The target is a DUF3280 domain-containing protein from Paraburkholderia.

Target sequence: MTVAAAPPAIALLDCVVIDDNAAYNDASVTQSQQARAAMASTELRARIDQRGLYKVADNRPAAALIDGFTKTQDLSACNGCELEIGRKLGVPRVGVCWVQKISNLILNINLRIEDTANGQVVFQRSVDIRGNTDQSWRRGVDALVGLLASEPDATH

Starting minibinder sequence: MIKYIEINGKRYRVEIEKDEEKGQIIYKVYNADDSGELPFIVKFELEPDITDEEMENLAKDVIRDYQIYGVEYIRKYFQ

Co-folded model of the target and the binder:
Amino acid sequence: MTVAAAPPAIALLDCVVIDDNAAYNDASVTQSQQARAAMASTELRARIDQRGLYKVADNRPAAALIDGFTKTQDLSACNGCELEIGRKLGVPRVGVCWVQKISNLILNINLRIEDTANGQVVFQRSVDIRGNTDQSWRRGVDALVGLLASEPDATH
Amino acid sequence: MIKYIEINGKRYRVEIEKDEEKGQIIYKVYNADDSGELPFIVKFELEPDITDEEMENLAKDVIRDYQIYGVEYIRKYFQ
């Protein structure tokens, strides 16, 4: 009889927003966008952990490292900085999240999960968000977690 | 409901309608002054608890995208 293994630990990085037109945003748009990115990060961690897909690690032991990288790089596209964070935290998986803002109404939310040791991508999916509201972002996170749950190789 | 919204010095009349049967919220945007590519229609999934403030904020985003990308881009993705 095989006993199911505990889910692997993951370091999930905060979702960043990629917005090529950020300079044109007024302050209220920028503030809403930041708040939604924080909400998406919180929801993604909570939903992944609650469904037992991964054991979501506490990133605080790497906070100084993360802060240092964030000041100079986009964590969604840095040359292995996410792997360095995962190694600092001692976890077998690292997850990188970004929201690509195509327009004020059309976005997509992305999650890439990598093997911390070698950078091999074990999961990468994108979910469209139509409309730019708190609920549309939550639906995007929900769909992304649903996709993760449907891919057993990614979580084992 | 009807909202008059000004973005970047241009005024629009926006008619907002909830279609609870189809689960849609419908934005119809008119030029309040001169015509051009207007009117156009944008539809989104209806959020059951959407407030008047949220409906107006979404209308502003529709107008911002119209001003930046034109109506054909919006029609392609929302109609």
């Amino acid at each position: 009889m095989t006993v199911a293994a505990a889910p692997p630990a993951i370091a999930l990085l905060d979702c960043v927003v990629i917005d090529d037109n950020a300079a044109y945003n007024d302050a209220s748009v920028t503030q809403s966008q930041q708040a939604r990115a924080a909400m998406a990060s919180t929801e993604l961690r909570a939903r992944i952990d609650q469904r037992g897909l991964y054991k979501v690690a506490d990133n605080r032991p790497a906070a100084a490292l993360i802060d240092g990288f964030t000041k100079t790089q986009d964590l969604s596209a840095c040359n292995g900085c996410e792997l360095e964070i995962g190694r600092k935290l001692g976890v077998p998986r690292v997850g990188v999240c970004w929201v690509q803002k195509i327009s004020n109404l059309i976005l997509n939310i992305n999650l890439r999960i990598e093997d911390t040791a070698n950078g091999q991508v074990v999961f990468q999916r994108s979910v469209d968000i139509r409309g730019n509201t708190d609920q549309s972002w939550r639906r995007g996170v929900d769909a992304l977690v649903g996709l993760l749950a449907s891919e057993p190789d990614a979580t084992h | 409901m009807i909202k008059y919204i000004e973005i970047n010095g241009k005024r629009y009349r926006v008619e907002i309608e909830k279609d609870e049967e189809k689960g849609q919220i419908i934005y119809k945007v008119y030029n309040a002054d001169d015509s051009g590519e207007l009117p156009f229609i944008v539809k989104f999934e209806l959020e059951p608890d959407i407030t008047d403030e949220e409906m107006e904020n979404l209308a502003k985003d529709v107008i911002r995208d119209y001003q930046i990308y034109g109506v054909e881009y919006i029609r392609k993705y929302f109609q």

All structures and binding outcomes here are computed predictions, not laboratory measurements.

The first design puts alanine in place of both Val62 and Tyr69 in the binder's first helix. Val62 rests against the target's Leu105, while Tyr69 lies on Ser103 and hydrogen bonds to Asn21 and the backbone of Ile102. The pair is predicted to impair binding. Ala62 still reaches Leu105, but Ala69 has no lasting contact. Smaller side chains probably cover this surface less well, and the starting sequence remains the working design.

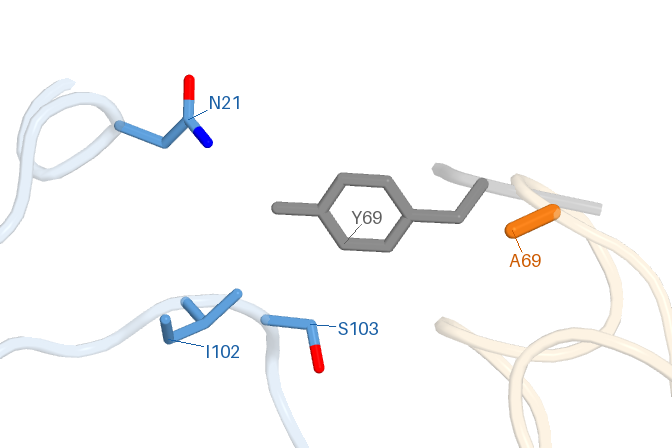
Alanine in place of Tyr69 near the target's Asn21, Ile102 and Ser103, with the old side chain gray, the new one orange and target residues blue. Here and below, any dashes link polar atoms that lie close in one sampled model; a bond that most other predictions lack is treated as absent in the text.

Next come aspartate in place of Glu45, on the binder's fourth strand, and phenylalanine in place of Tyr73, in its second helix. Glu45 forms a salt bridge with the target's Arg139, and Tyr73 sits against Ser103 and Ile106. The predicted effect is positive, and both substitutions are kept. Asp45 only grazes Arg139, Phe73 retains both neighbours, and the binder's Ile68 now meets the target's Tyr24. The hydroxyl and that salt bridge seem dispensable, though neither substitution can be credited alone.

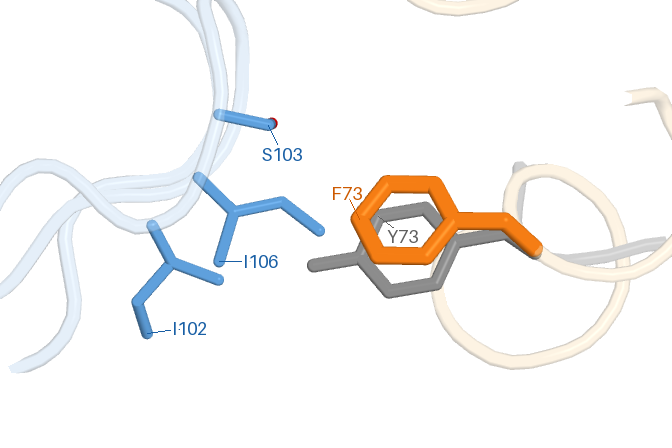
Phenylalanine in place of Tyr73, beside the target's Ile102, Ser103 and Ile106.

The third design has leucine in place of both Asp45 and Asp65. Asp45 makes little contact, whereas Asp65, in the first helix, hydrogen bonds to the target's Ser103 and Asn104 and to the backbone of Asn104 and Leu105. A large predicted loss follows, and the binder can no longer be placed reliably. Leucine's side chain cannot accept hydrogen bonds, which makes position 65 the likelier cause.

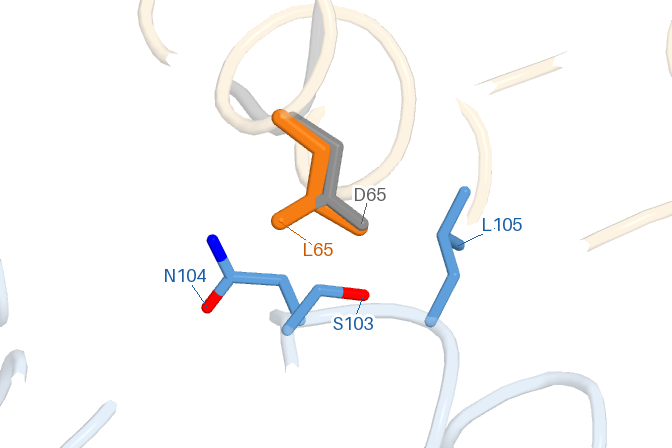
Leucine in place of Asp65, overlaid on the working design's pose by the target's Ser103, Asn104 and Leu105.

Phenylalanine in place of Val62 is then paired with tryptophan in place of Phe78. Both old residues touch the target's Leu105, and Phe78, in a loop, also meets Ile106 and Arg130. The predicted effect is negative. Phe62 stays on Leu105, Trp78 trades Ile106 for the target's Gly131, and the binder's Phe44 loses Leu105 and Arg130. The larger rings may crowd an already occupied patch, and neither is kept.

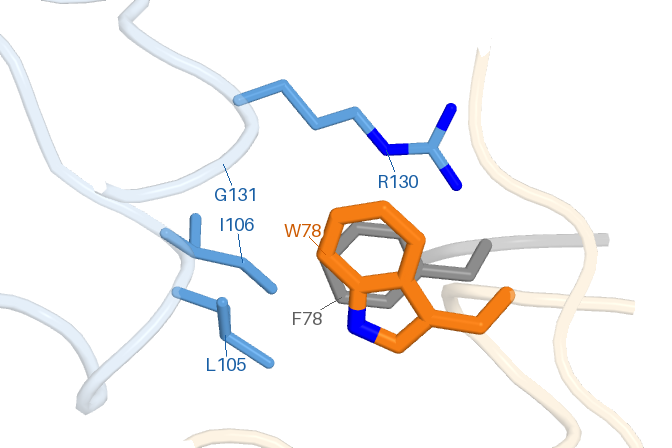
Tryptophan in place of Phe78, with the target's Leu105, Ile106, Arg130 and Gly131.

The fifth design carries only phenylalanine in place of Tyr69, removing the hydroxyl that bonds to the target's Asn21 and Ile102 backbone. This is predicted to improve binding, and it enters the working design. The ring still lies on the target's Ser103 without either hydrogen bond. A polar group must shed water to enter an interface, and these bonds may not have repaid that cost.

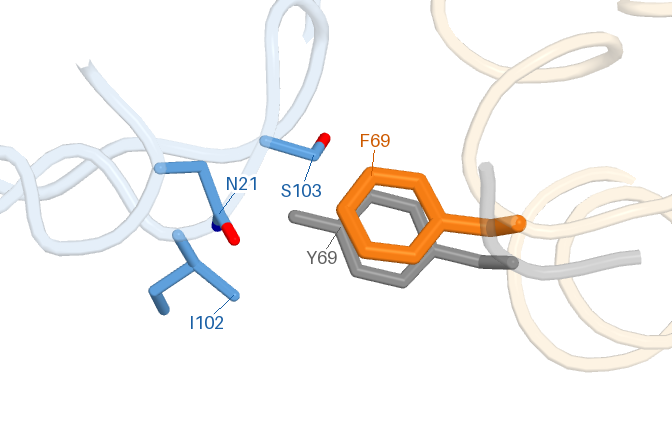
Phenylalanine in place of Tyr69, facing the target's Asn21, Ile102 and Ser103.

Glutamine in place of Asp61 and histidine in place of Phe69 alter first-helix residues that touch the target's Asn104 and Ser103, respectively. Together they are predicted to impair binding severely. Gln61 shifts to the target's Leu105 and Asn132, bonding to the latter's backbone, and His69 hardly reaches its neighbours. The salt bridge from the binder's Arg64 to the target's Asp26 also disappears. Either the smaller, more polar ring or the lost charge could unsettle the helix.

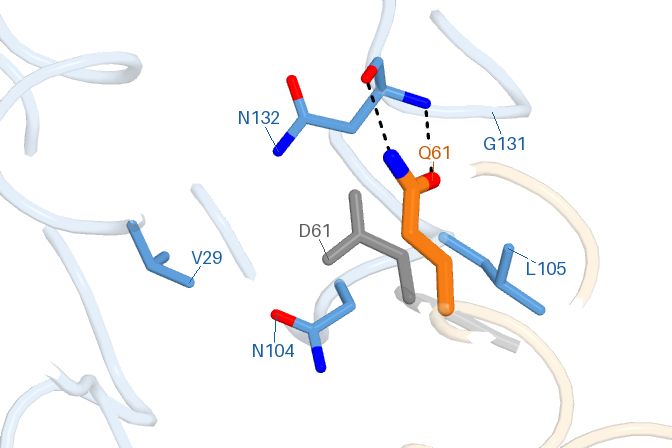
Glutamine in place of Asp61, near the target's Asn104, Leu105 and Asn132.

The seventh design has tyrosine in place of Phe44 and glutamine in place of Glu47. Phe44, on the fourth strand, contacts the target's Leu105, Arg130 and Gly131; Glu47, in a loop, touches Gln135 and bonds to Thr133 and the Ser136 backbone. Predicted binding is about the same, so the working design stands. Tyr44 adds hydrogen bonds to the backbone of Leu105 and Gly131, while Gln47 keeps only the Thr133 bond. The changes may offset each other, or both may matter little.

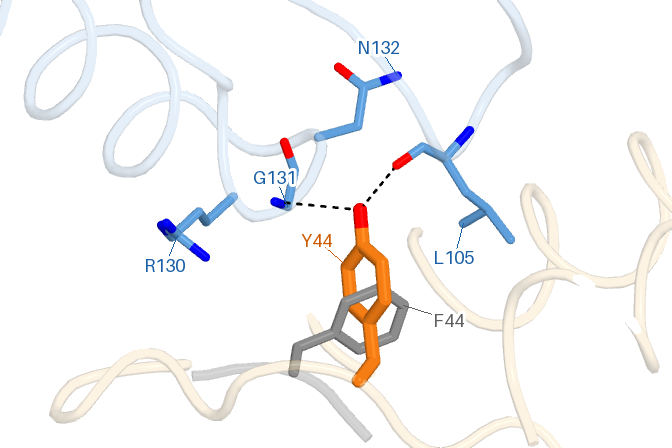
Tyrosine in place of Phe44, alongside the target's Leu105, Arg130 and Gly131.

Glutamine in place of Asp49 comes with arginine in place of Asp65. The loop residue Asp49 just brushes the target's Gln135, while Asp65 bonds to the stretch from Ser103 to Leu105. The predicted effect is strongly negative, with no dependable bound arrangement to inspect. Arginine is long, positive and a hydrogen bond donor, so it probably cannot serve a site that accommodates a short acceptor.

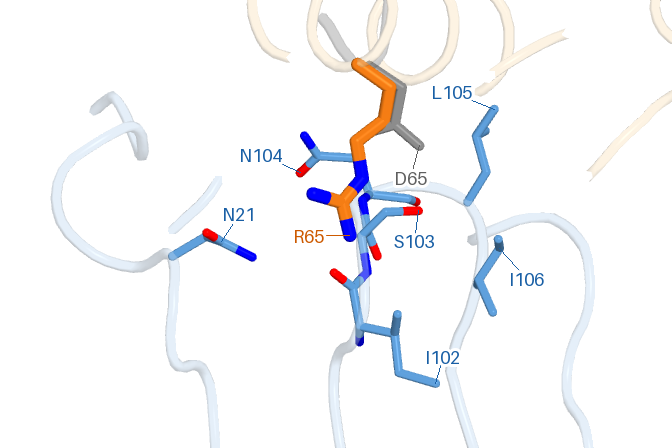
Arginine in place of Asp65, superimposed on the working design's pose near the target's Ser103, Asn104 and Leu105.

The ninth design puts asparagine in place of Asp61, which touches the target's Asn104, and glutamine in place of Ile68, which leans on the target's Tyr24. The result is a predicted loss. Both contacts survive, and Gln68 even adds a hydrogen bond to Asn104, although the binder's Phe44 leaves the target's Arg130. The cost may lie in removing a charge or in offering Tyr24 a more polar partner.

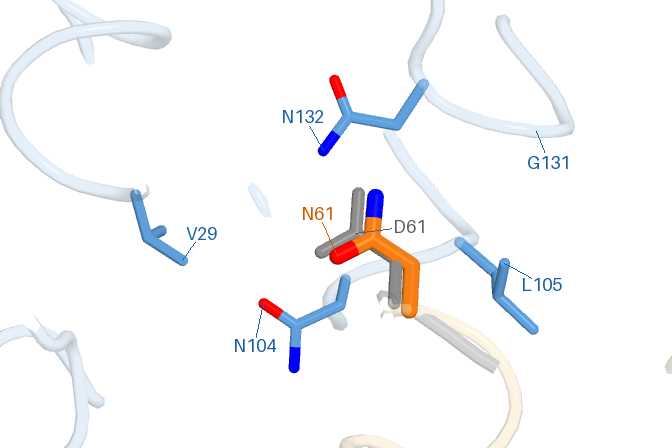
Asparagine in place of Asp61, with the target's Val29, Asn104 and Leu105.

Glutamate in place of Asp61 is combined with isoleucine in place of Tyr77, a second-helix residue. The old side chains meet the target's Asn104 and Ile106, respectively. This design is predicted to impair binding greatly. Both new residues keep those partners, but the binder's Glu47 loses its bond to the target's Thr133, and Phe78 parts from the target's Arg130. Side chain length and shape may matter, though the contacts do not explain so large an effect.

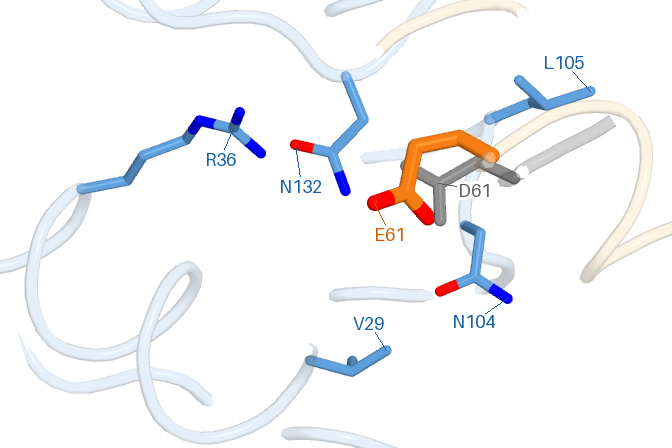
Glutamate in place of Asp61, near the target's Arg36, Asn104 and Leu105.

On the fourth strand, the next design has alanine in place of Val42 and leucine in place of Phe44. Val42 has no persistent target contact, and Phe44 lies against the target's Leu105, Arg130 and Gly131. There is a predicted gain, and both substitutions are carried forward. Leu44 touches only Leu105, while the binder's Leu58 gains the target's Asn132 and Asp61 gains Leu105. A slimmer strand may let the first helix settle closer, but the two contributions cannot be separated.

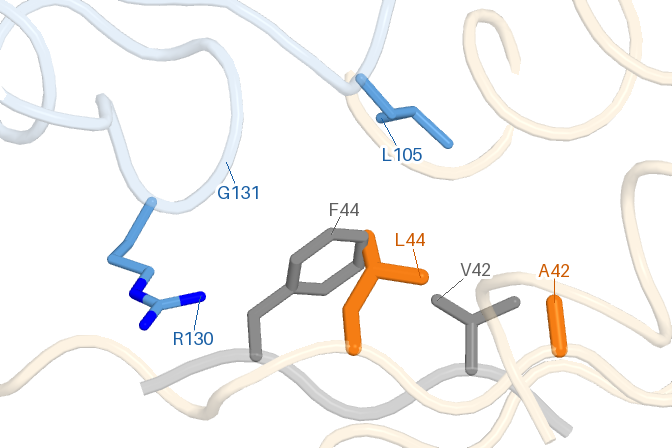
Leucine in place of Phe44 and alanine in place of Val42, with the target's Leu105, Arg130 and Gly131.

The twelfth design puts leucine in place of Glu47 and tyrosine in place of Leu58. Glu47 now bonds to the target's Thr133 and pairs with Arg139, and Leu58, in the first helix, rests on the target's Asn132 and Thr133. The predicted effect is negative. Leu47 touches Arg139 but makes neither polar interaction, while Tyr58 meets the target's Gly131 and Thr133 and bonds to the Arg130 backbone. Lost polarity at 47 or added bulk at 58 could be responsible.

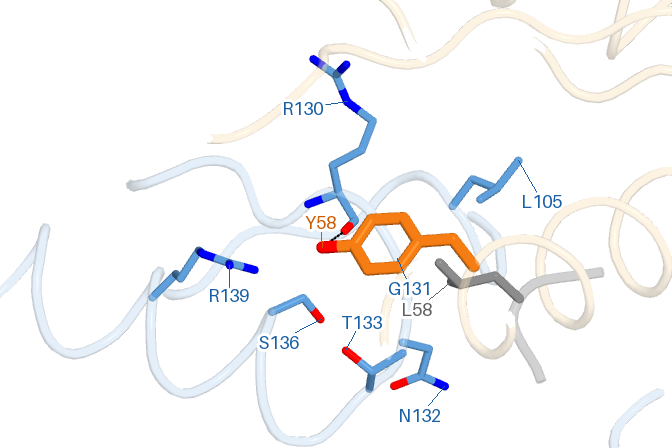
Tyrosine in place of Leu58, beside the target's Arg130, Gly131, Asn132 and Thr133.

Tyrosine in place of Asp65 is tried alone, at the position that hydrogen bonds to the target's Ser103, Asn104 and Leu105. The predicted loss is large, and no trustworthy complex emerges. Here the effect belongs to position 65 alone. A bulky ring probably cannot fit where the compact carboxylate gathers several hydrogen bonds.

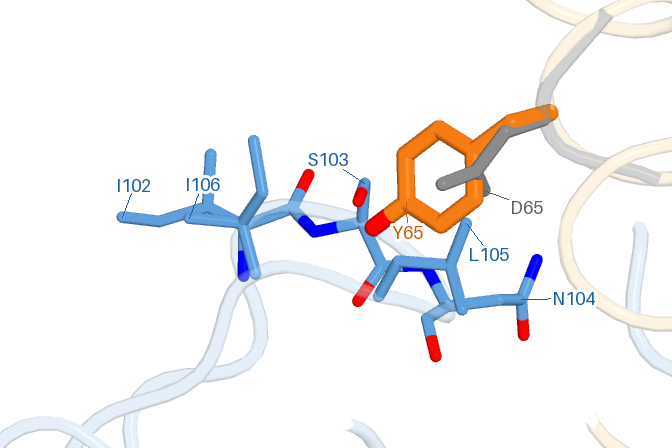
Tyrosine in place of Asp65, laid over the working design's pose along the target's Ile102 to Ile106.

The next design has aspartate in place of both Glu47 and Glu54. Glu47 engages the target's Thr133 and Arg139, while Glu54, in the first helix, skims Thr133 and Gln135. Predicted binding is essentially unchanged, and neither substitution is adopted. Asp47 keeps the salt bridge but loses Thr133, which Asp54 now touches, and the binder's Asp49 also pairs with Arg139. This region seems to tolerate different arrangements of acidic groups.

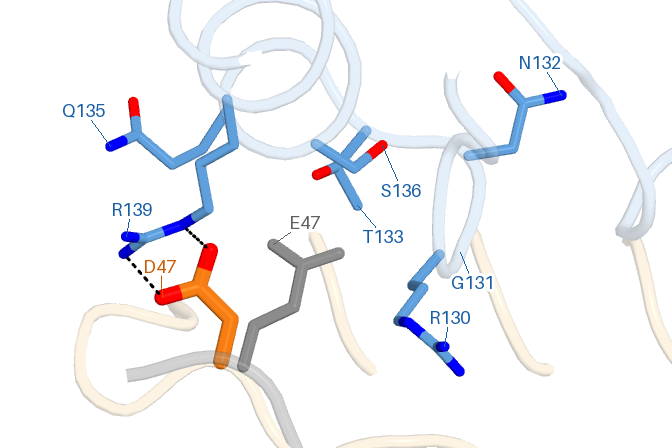
Aspartate in place of Glu47, near the target's Thr133, Gln135 and Arg139.

Glutamate in place of Ser35 changes a binder loop residue with no regular target contact. The predicted effect is neutral, leaving the working design as it is. Glu35 finds no partner either, although the binder's Pro48 now touches the target's Arg139. Position 35 is probably too remote to matter much.

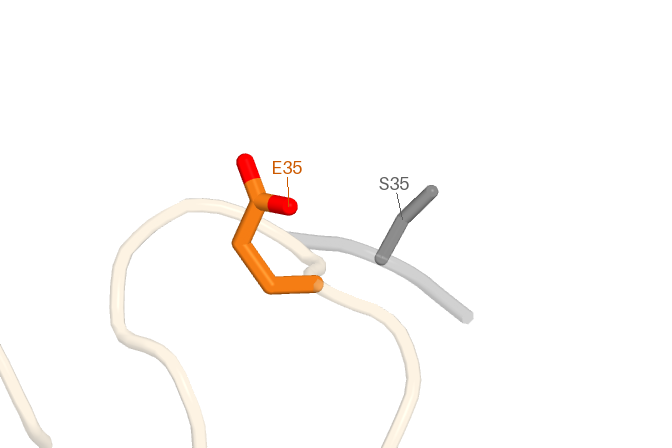
Glutamate in place of Ser35, with the old binder overlaid on the new pose and no target residue near enough to draw.

Asparagine in place of Glu54 accompanies glutamine in place of Asp65. Glu54 lightly touches the target's Thr133 and Gln135, and Asp65 bonds to Ser103 through Leu105. The pair is predicted to impair binding sharply, leaving the binder's position uncertain. Glutamine can accept hydrogen bonds, but it is longer and uncharged, which suggests that polarity alone is insufficient at 65.

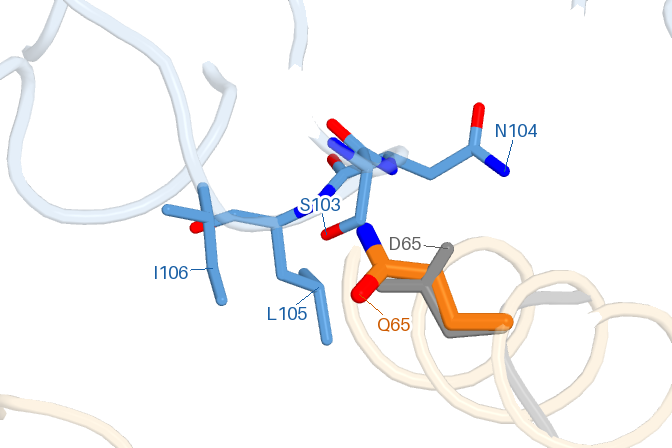
Glutamine in place of Asp65, set onto the working design's pose by the target's Ser103 to Ile106.

Another design puts valine in place of Arg64 and threonine in place of Asp65. Arg64 forms a salt bridge with the target's Asp26 and touches Val29 and Asn104, next to the hydrogen bonds of Asp65. The outcome is a large predicted loss, without a credible bound structure. Threonine probably cannot replace the carboxylate, valine cannot form the salt bridge, and two beta-branched residues may also weaken the helix.

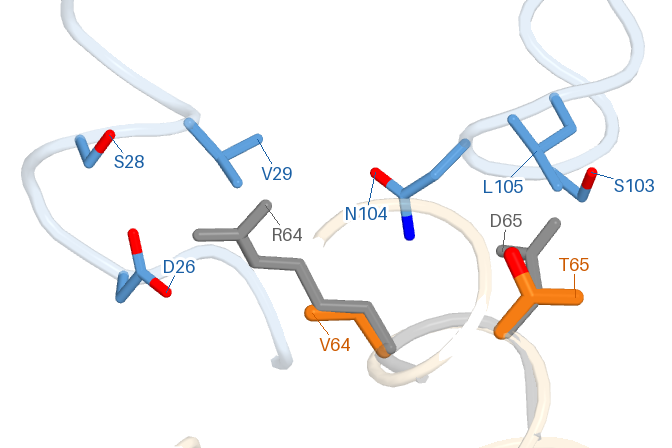
Threonine in place of Asp65 and valine in place of Arg64, overlaid on the working design's pose near the target's Asp26, Val29, Ser103 and Asn104.

The best design overall carries Ala42, Leu44, Asp45, Phe69 and Phe73. It shows a large predicted gain over the start, and its interface is modelled with confidence.

Best sequence: MIKYIEINGKRYRVEIEKDEEKGQIIYKVYNADDSGELPFIAKLDLEPDITDEEMENLAKDVIRDYQIFGVEFIRKYFQ

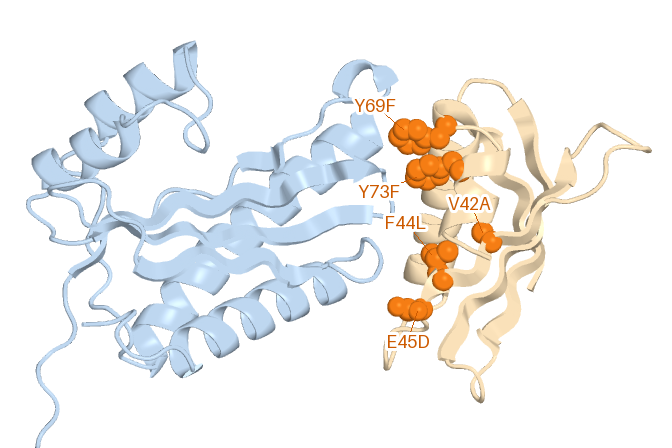
The whole complex, with the target pale blue, the binder pale orange and side chains that differ from the start as orange spheres.

The predictions favor a binder built around the target's Ser103 to Ile106. Above all they favor aspartate at binder position 65, where it bonds to both side chains and backbone. Every design replacing it shows a large predicted loss, although only tyrosine is tested alone. Around it they favor nonpolar side chains: Leu44, Val62 and Phe78 on the target's Leu105, Phe69 and Phe73 over Ser103, and Ile68 on Tyr24, with the ring of Tyr77 against Ile106. At 69, a plain phenyl ring is preferred to one bearing a hydroxyl.

Farther out, the favored design pairs its Arg64, Asp45 and Glu47 with the target's Asp26, Arg130 and Arg139, respectively, and position 47 appears to accept aspartate or glutamine too. On the weaker evidence of paired substitutions, the predictions favor keeping Asp61 and avoiding bulkier residues at 58, 62 and 78, small or polar ones at 69, and leucine at 47. Extra hydrogen bonds do not by themselves improve predicted binding, so the priority is to preserve those of Asp65 and surround them with well-fitted nonpolar surface.